Researcher: The target is a ketosteroid isomerase-like protein from Actinomycetes: MSTTTTSTALDVVSAYHAAWTSGDLDSAIALVADDVVVHAPGEDVIGKEAYREYLGGFLQIMTGHTPLAAFGDDQQAVLFYFPHTPVTQSAPASERFVVSDGKIKESHLVFDRLSYAPPEEAH

The starting nanobody, numbered sequentially along its chain, is: QLQLVESGGGLVQAGGSMRLSCAASGTIVLYVVGWHRQAPGKQRELVAKILGKLISYDDSVKGRFTISRDNTKNTVYLQMNSLKVEDTAVYYCAAKPFPGRDREYWGQGTQVTVSS

This is the structural model for those sequences.
């Protein structure tokens, strides 16, 4: 394979995921575009600062994670993994990313909110 | 159902201090907990919120109010310093599950009256 001058979408997303799941939010957000759009369950998160707050919230409740699969091409990447929280270690999350100019421009985040809900919210 | 009970309100002179408490009936680790206030004839407004170490304040109270939490007591506090007459309101504690559902739990409120 010939050498490329840019990272693949998977390279960018893998670096992003490793950074934020290890608690390095600054490094993770550096790989996110200022005008990012994140489609999360029940809400859209628009812009880098709003996304920093959203992702920081997940860091406050996560106790770890179990990676399962990662795929991507030059423009998009998909991660499939199991966030660990006080209520579950076996509820999956998936994120599909669009990368442009070495930055995450768009993401679709998929997870079942009830699986992560506090016990009082199970119904 | 998560239940929230506020306490610590009352009458205070302008320039004074007061500490409000919000006691929860269960763990609050997975909740964004916030203090809201409602002055007579006005809409309820967010004053401060906390999730873990993430804290934010309304601009009108920055530098004067401090939100904190004690997870061992399932309690969130609002330390209010340099109180102004404009801070007079009923203060409510609210909790919203994170990651978000649109369901919120509210306390009954506690009156704070700041006299000049």
């Amino acid at each position: 394979m010939s050498t490329t001058t840019t990272s693949t979408a998977l390279d960018v997303v893998s670096a992003y995921h490793a950074a934020w799941t290890s608690g390095d939010l600054d490094s993770a957000i550096a790989l996110v575009a200022d005008d990012v759009v994140v489609h999360a369950p029940g809400e859209d998160v628009i812009g880098k600062e709003a996304y920093r707050e959203y992702l920081g919230g997940f860091l406050q409740i996560m106790t770890g994670h179990t990676p399962l699969a990662a795929f991507g091409d030059d423009q998009q990447a998909v991660l499939f993994y199991f966030p660990h929280t006080p209520v579950t270690q076996s509820a999956p999350a998936s994120e599909r990313f669009v990368v442009s100019d070495g930055k995450i421009k768009e993401s679709h985040l998929v997870f079942d909110r009830l699986s992560y809900a506090p016990p009082e919210e199970a119904h | 159902q998560l239940q929230l009970v506020e306490s610590g309100g009352g009458l205070v002179q302008a320039g004074g201090s007061m500490r409000l408490s919000c006691a929860a009936s269960g763990t609050i680790v997975l909740y964004v907990v916030g203090w809201h206030r409602q002055a007579p004839g006005k809409q309820r407004e967010l004053v401060a919120k906390i999730l873990g170490k993430l804290i934010s304040y309304d601009d009108s109270v920055k530098g004067r109010f401090t939100i904190s939490r004690d997870n061992t007591k399932n309690t969130v506090y609002l330390q209010m310093n340099s109180l102004k007459v404009e801070d007079t309101a009923v203060y409510y504690c609210a909790a919203k599950p994170f990651p978000g559902r649109d369901r919120e739990y509210w306390g009954q409120g506690t009156q704070v009256t700041v006299s000049s």

Modeller: All structures and binding outcomes here are computed predictions, not experimental measurements.

Researcher: The first candidate is L51A, in the binder's CDR2, where leucine rests against target G57. What happens?

Modeller: It scores far below the starting design, which remains our reference, the best design so far. The variant cannot be placed reliably on the target. Glycine leaves the surface of that target helix exposed, and alanine is probably too short to cover it.

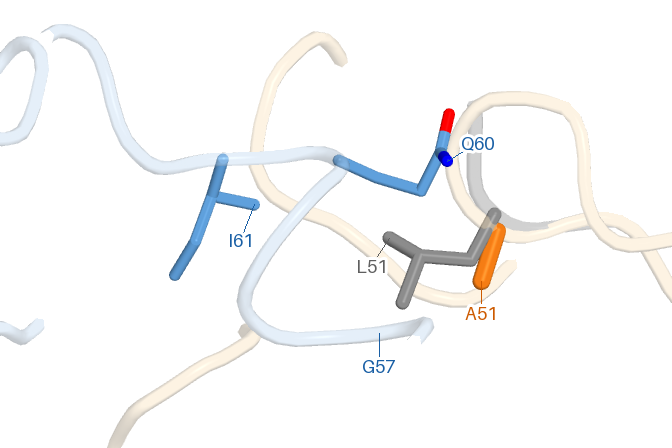
L51A laid onto the earlier design's pose, with the old side chain gray, the new one orange and target G57, Q60 and I61 blue. The close-ups each come from a single predicted structure, whose polar contacts are dashed; a bond that most other predictions lack is treated as absent in the text.

Researcher: What about G100L in CDR3? The glycine's backbone hydrogen-bonds to target R113.

Modeller: It is predicted to bind more tightly and becomes the reference. The leucine lies against target F111, R113 and Y116, likely burying surface that glycine leaves open. Nearby, binder P99 and R101 gain contacts with target Y54, although P99 loses target Y116.

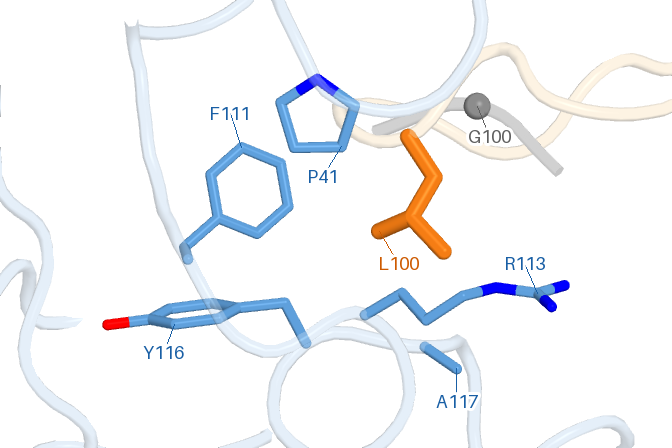
G100L with target F111, R113 and Y116.

Researcher: In CDR3, P97 touches target P118 and E121, while F98 meets target Y54, G57, F58 and I61. How does P97N+F98P fare?

Modeller: It is a much poorer predicted binder, with no dependable bound structure. Removing the aromatic ring from that helical patch is a plausible cause, but this pair alone cannot separate the mutations.

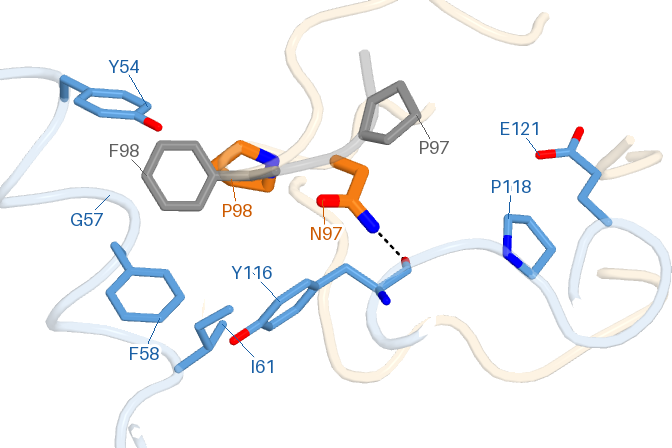
P97N+F98P with target Y54, G57, F58, I61, P118 and E121.

Researcher: And L54H+L100D? Binder L54, in CDR2, covers target G56 and Q60, and binder L100 contacts target F111, R113 and Y116.

Modeller: This scores below the reference, and its placement is uncertain. Both mutations make a hydrophobic side chain more polar. Aspartate could in principle pair with target R113, but burying its charge beside aromatic rings may be costly. The histidine could also be responsible.

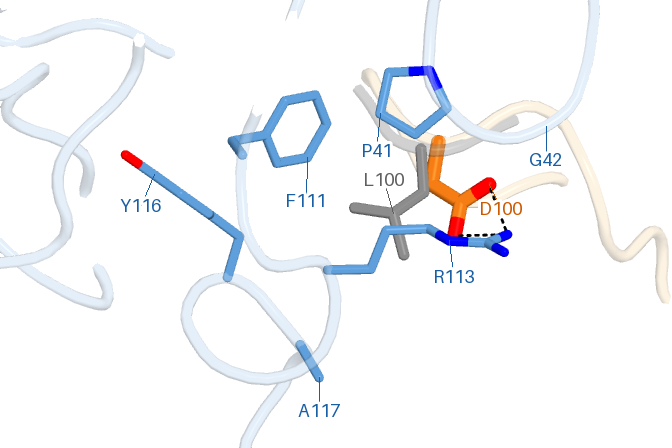
L100D with target F111, R113 and Y116.

Researcher: What does F98P do alone, replacing the ring that sits against target Y54, G57, F58 and I61?

Modeller: It is expected to reduce affinity sharply, and no convincing binding arrangement emerges. So this mutation is damaging even without P97N. Proline offers much less hydrophobic surface and restricts the backbone, and either effect could unseat CDR3.

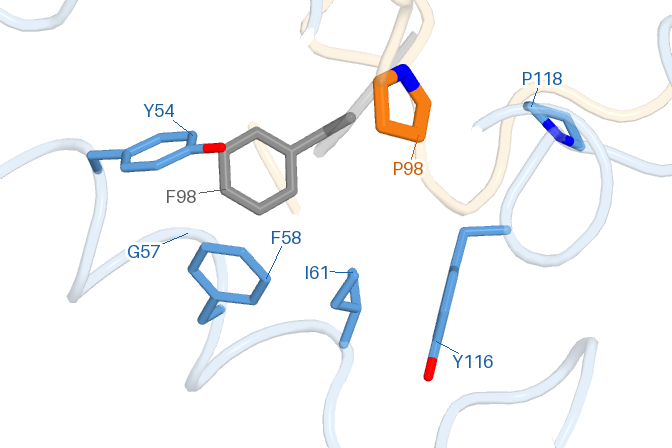
F98P laid onto the earlier design's pose, with target Y54, G57, F58 and I61.

Researcher: Consider K96Y+L100W, both in CDR3. The lysine forms a salt bridge with target E43, and the leucine touches target F111, R113 and Y116.

Modeller: The candidate scores far below the reference, and its contacts cannot be read with confidence. Tyrosine removes a positive charge, and both replacements add rigid bulk that may not fit. Neither can be singled out.

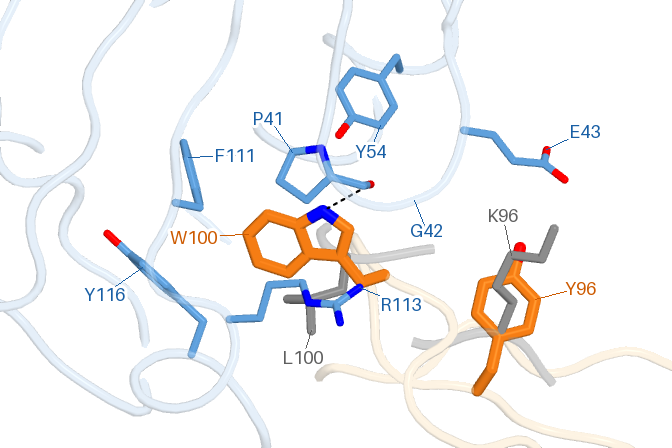
K96Y+L100W with target E43, F111, R113 and Y116.

Researcher: What if that lysine, paired with target E43, changes through K96R?

Modeller: Predicted binding is essentially unchanged, and the reference keeps lysine. Arginine retains the charge but makes no consistent contact with the target, suggesting that this particular salt bridge contributes little.

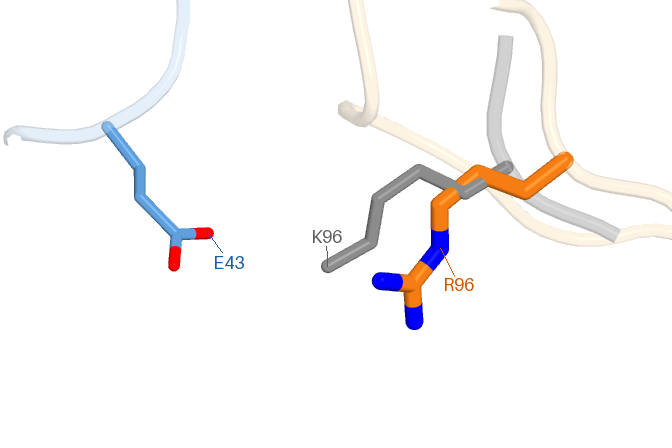
K96R with target E43.

Researcher: Next is F98Y+D102Y. Binder F98 covers the target helix from Y54 to I61, and D102, also in CDR3, lies against target R113 in a salt bridge.

Modeller: It is predicted to bind far more weakly, and no reliable complex appears. One mutation brings a hydroxyl to a largely hydrophobic patch, while the other removes a charge pair. Either or both could explain the drop.

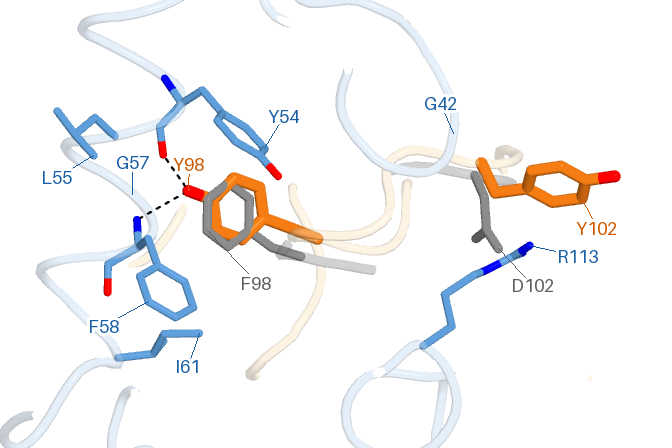
F98Y+D102Y with target Y54, G57, F58, I61 and R113.

Researcher: How about P99L+Y105R in CDR3? The proline touches target F58 and F111, and its backbone hydrogen-bonds to target Y54. The tyrosine leans on target E121 and hydrogen-bonds to it.

Modeller: The modelled interface improves, and both mutations enter the reference. Binder L99 contacts target F58, I61, F111 and Y116, while binder R105 forms a salt bridge with target E121. Binder L2 and R103 also gain hydrogen bonds to that glutamate residue. Fuller hydrophobic packing and charge pairing may both help, though this comparison cannot divide the credit.

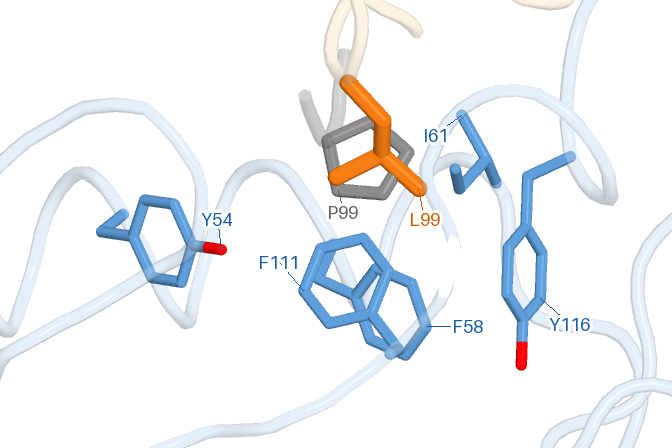
P99L with target Y54, F58, I61, F111 and Y116.

Researcher: Binder P97 now touches only target P118. What does P97N do by itself?

Modeller: It scores about level with the reference, so proline stays. Asparagine hydrogen-bonds to the backbone of target Y116, while binder L30 trades target P86 and P118 for Y116. The gains and losses may roughly cancel.

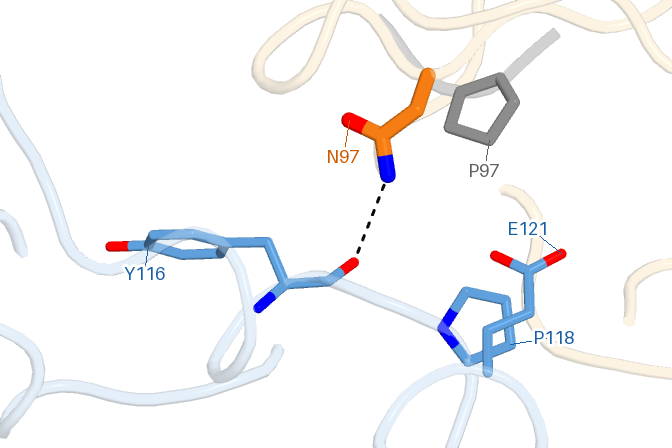
P97N with target Y116, P118 and E121.

Researcher: And R105Y, which puts tyrosine back in place of the arginine paired with target E121?

Modeller: That is a poorer predicted binder. The tyrosine settles against target P118, the salt bridge disappears, and binder L2 loses its backbone hydrogen bond to target E121. With binder L99 held constant, this shows that arginine contributes in its own right, probably by complementing the target's acidic tail.

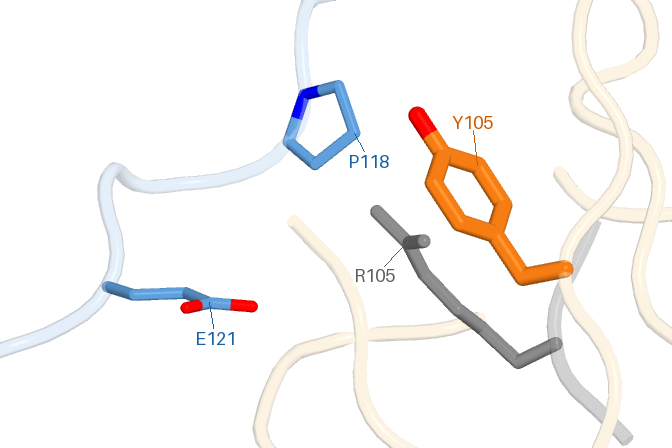
R105Y with target P118 and E121.

Researcher: In CDR1, Y31 contacts target P118 and E121 and hydrogen-bonds to the latter. What follows from Y31S?

Modeller: A large reduction in affinity is expected. Serine finds no lasting partner, and neighbouring binder L30 loses target P86 and P118. Serine keeps a hydroxyl, so the ring's reach and surface seem to matter, perhaps also for positioning the rest of CDR1.

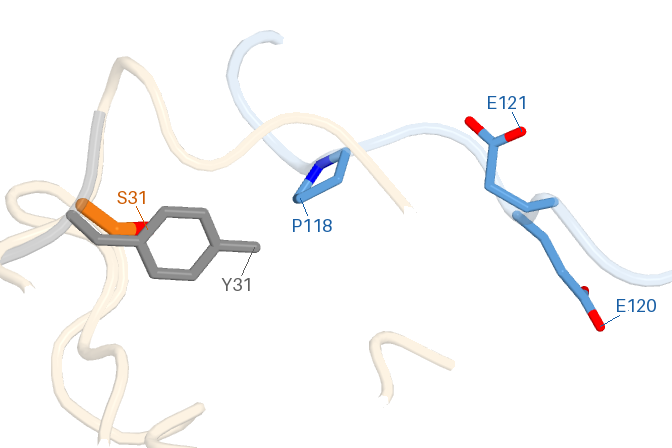
Y31S with target P118, E120 and E121.

Researcher: Back in CDR2, L51 currently touches target G57 and Q60. How does L51I compare?

Modeller: It scores above the reference and takes its place. Isoleucine keeps only the contact with target Q60. Elsewhere, binder F98 regains target I61, while binder Y31 lets go of target E121. These contacts do not clearly explain the gain, though branching closer to the backbone might seat the binder differently against the helix.

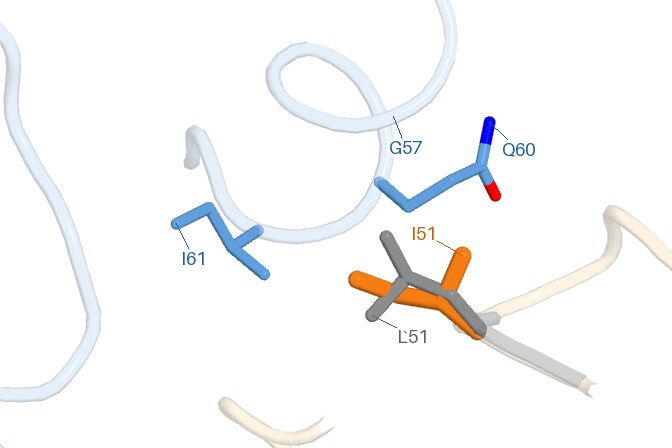
L51I with target G57, Q60 and I61.

Researcher: Then take I51M+F98I. The isoleucine meets target Q60, and the phenylalanine meets target Y54, G57, F58 and I61.

Modeller: The modelled interface deteriorates severely. Each new side chain reaches only target G57, and binder L54, L99 and L100 lose target G56, F111 and L114, respectively. Hydrophobic character alone may be insufficient at binder position 98, although methionine could share the blame.

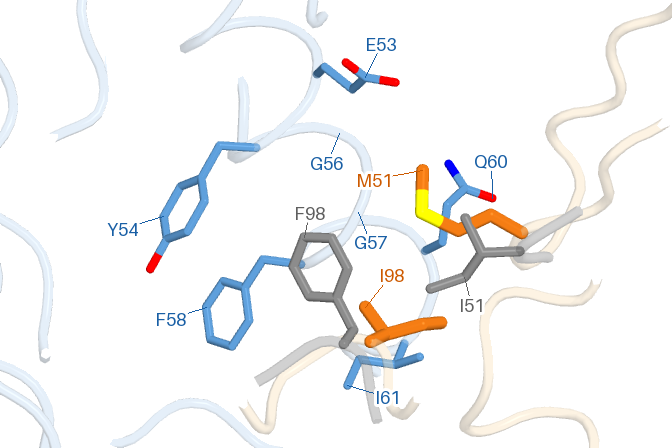
I51M+F98I with target Y54, G57, F58, Q60 and I61.

Researcher: What about L99P? That leucine sits among target F58, I61, F111 and Y116.

Modeller: Predicted binding is much weaker. Proline retains target F58, I61 and F111 and adds a backbone hydrogen bond to target Y54, but it misses target Y116. Binder L100 also loses target L114. Leucine probably fills this aromatic pocket more completely or allows a more suitable loop shape. New polar contacts from binder K96 and R101 to target E43 do not compensate.

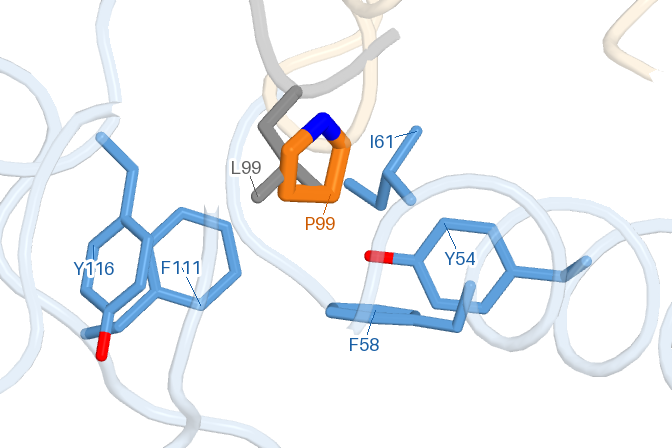
L99P with target Y54, F58, I61, F111 and Y116.

Researcher: With I51 in the binder, R105 still forms its salt bridge to target E121. How does R105Y fare in this setting?

Modeller: It scores far below the reference. This time tyrosine has no persistent target contact, and hydrogen bonds from binder L2 to target E121 and binder Y31 to target E120 vanish. In both backgrounds, arginine appears to help hold the target's tail where other residues can reach it.

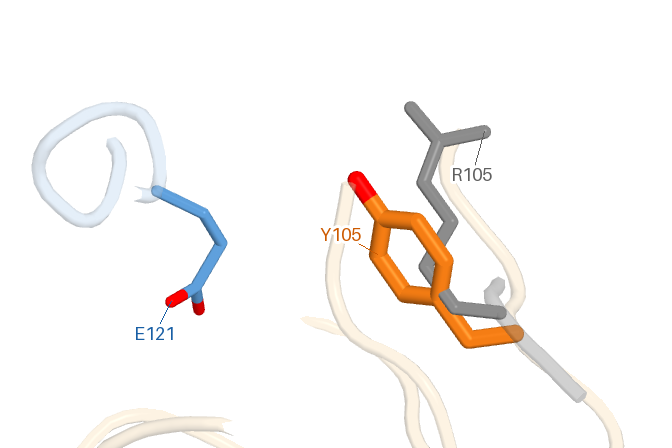
R105Y with target E121.

Researcher: Binder D102 has a salt bridge with target R113. What is the effect of D102Q?

Modeller: It is expected to reduce affinity, so aspartate stays. Glutamine only grazes the arginine, and although binder Y31 and P97 pick up contacts with target E121, these apparently cannot replace the charge pair.

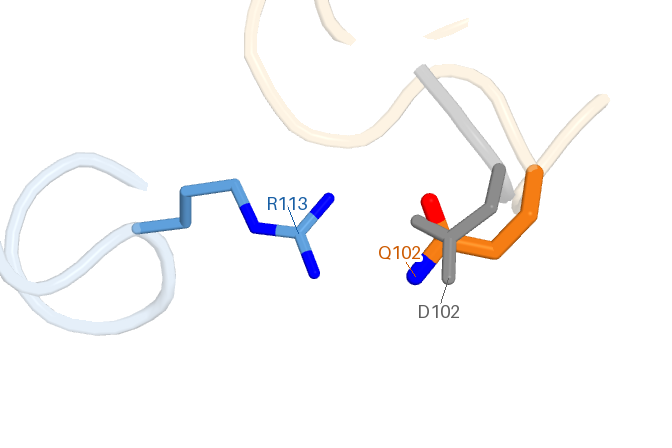
D102Q with target R113.

Researcher: And P97Y, at the binder proline that rests on target P118?

Modeller: There is no appreciable change in predicted binding, and the mutation is not kept. Tyrosine contacts target A117 and P118 and hydrogen-bonds to the backbone of target Y116, while binder L30 loses target V87 and P118. As with asparagine, local gains seem to be offset elsewhere.

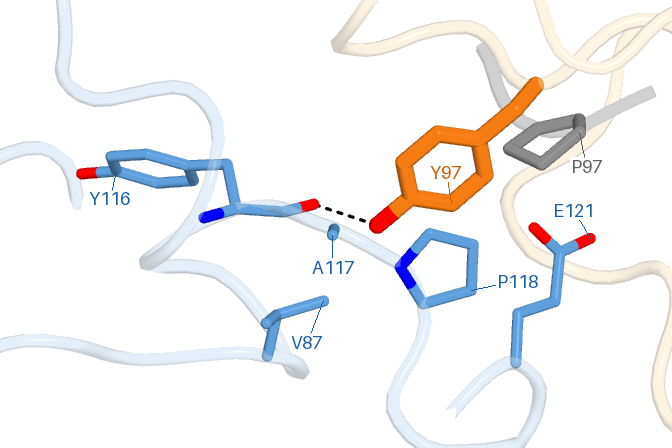
P97Y with target V87, Y116, A117 and P118.

Researcher: Which design is best overall?

Modeller: The one carrying L51I+P99L+G100L+Y105R. It scores far above the start, and its interface is predicted with moderate confidence. Its sequence is: QLQLVESGGGLVQAGGSMRLSCAASGTIVLYVVGWHRQAPGKQRELVAKIIGKLISYDDSVKGRFTISRDNTKNTVYLQMNSLKVEDTAVYYCAAKPFLLRDRERWGQGTQVTVSS

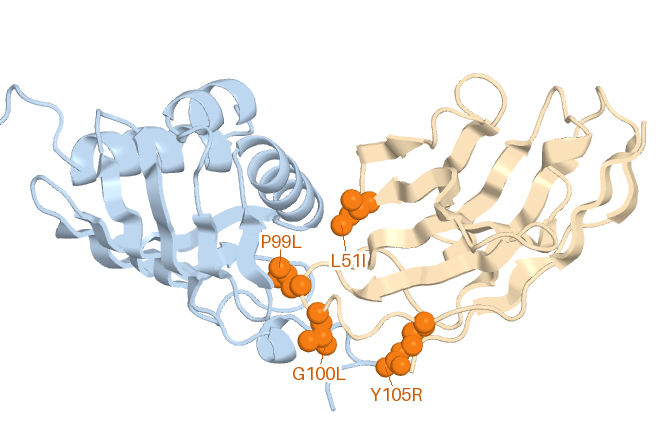
The whole final complex, with the target pale blue, the binder pale orange and the side chains that differ from the start as orange spheres.

Researcher: What does this target want from a binder?

Modeller: The predictions favor a hydrophobic stretch in CDR3. Phenylalanine at 98 covers the target helix around G57, leucine at 99 fits among target F58, I61, F111 and Y116, and leucine at 100 lies against target R113 and L114. Around that core, they favor complementary charges: aspartate at 102 for target R113 and arginine at 105 for target E121. Support comes from tyrosine at 31 beside target P118 and a branched hydrophobic residue at 51, preferably isoleucine, beside target Q60.

Binder position 97 tolerates proline, asparagine or tyrosine, and 96 accepts lysine or arginine. The predictions argue against shrinking 31 or 51, placing proline at 98 or 99, and removing the charge at 102 or 105. Tyrosine or isoleucine at 98 and aspartate or tryptophan at 100 appear only in poorly scoring pairs, so the case against them is less certain.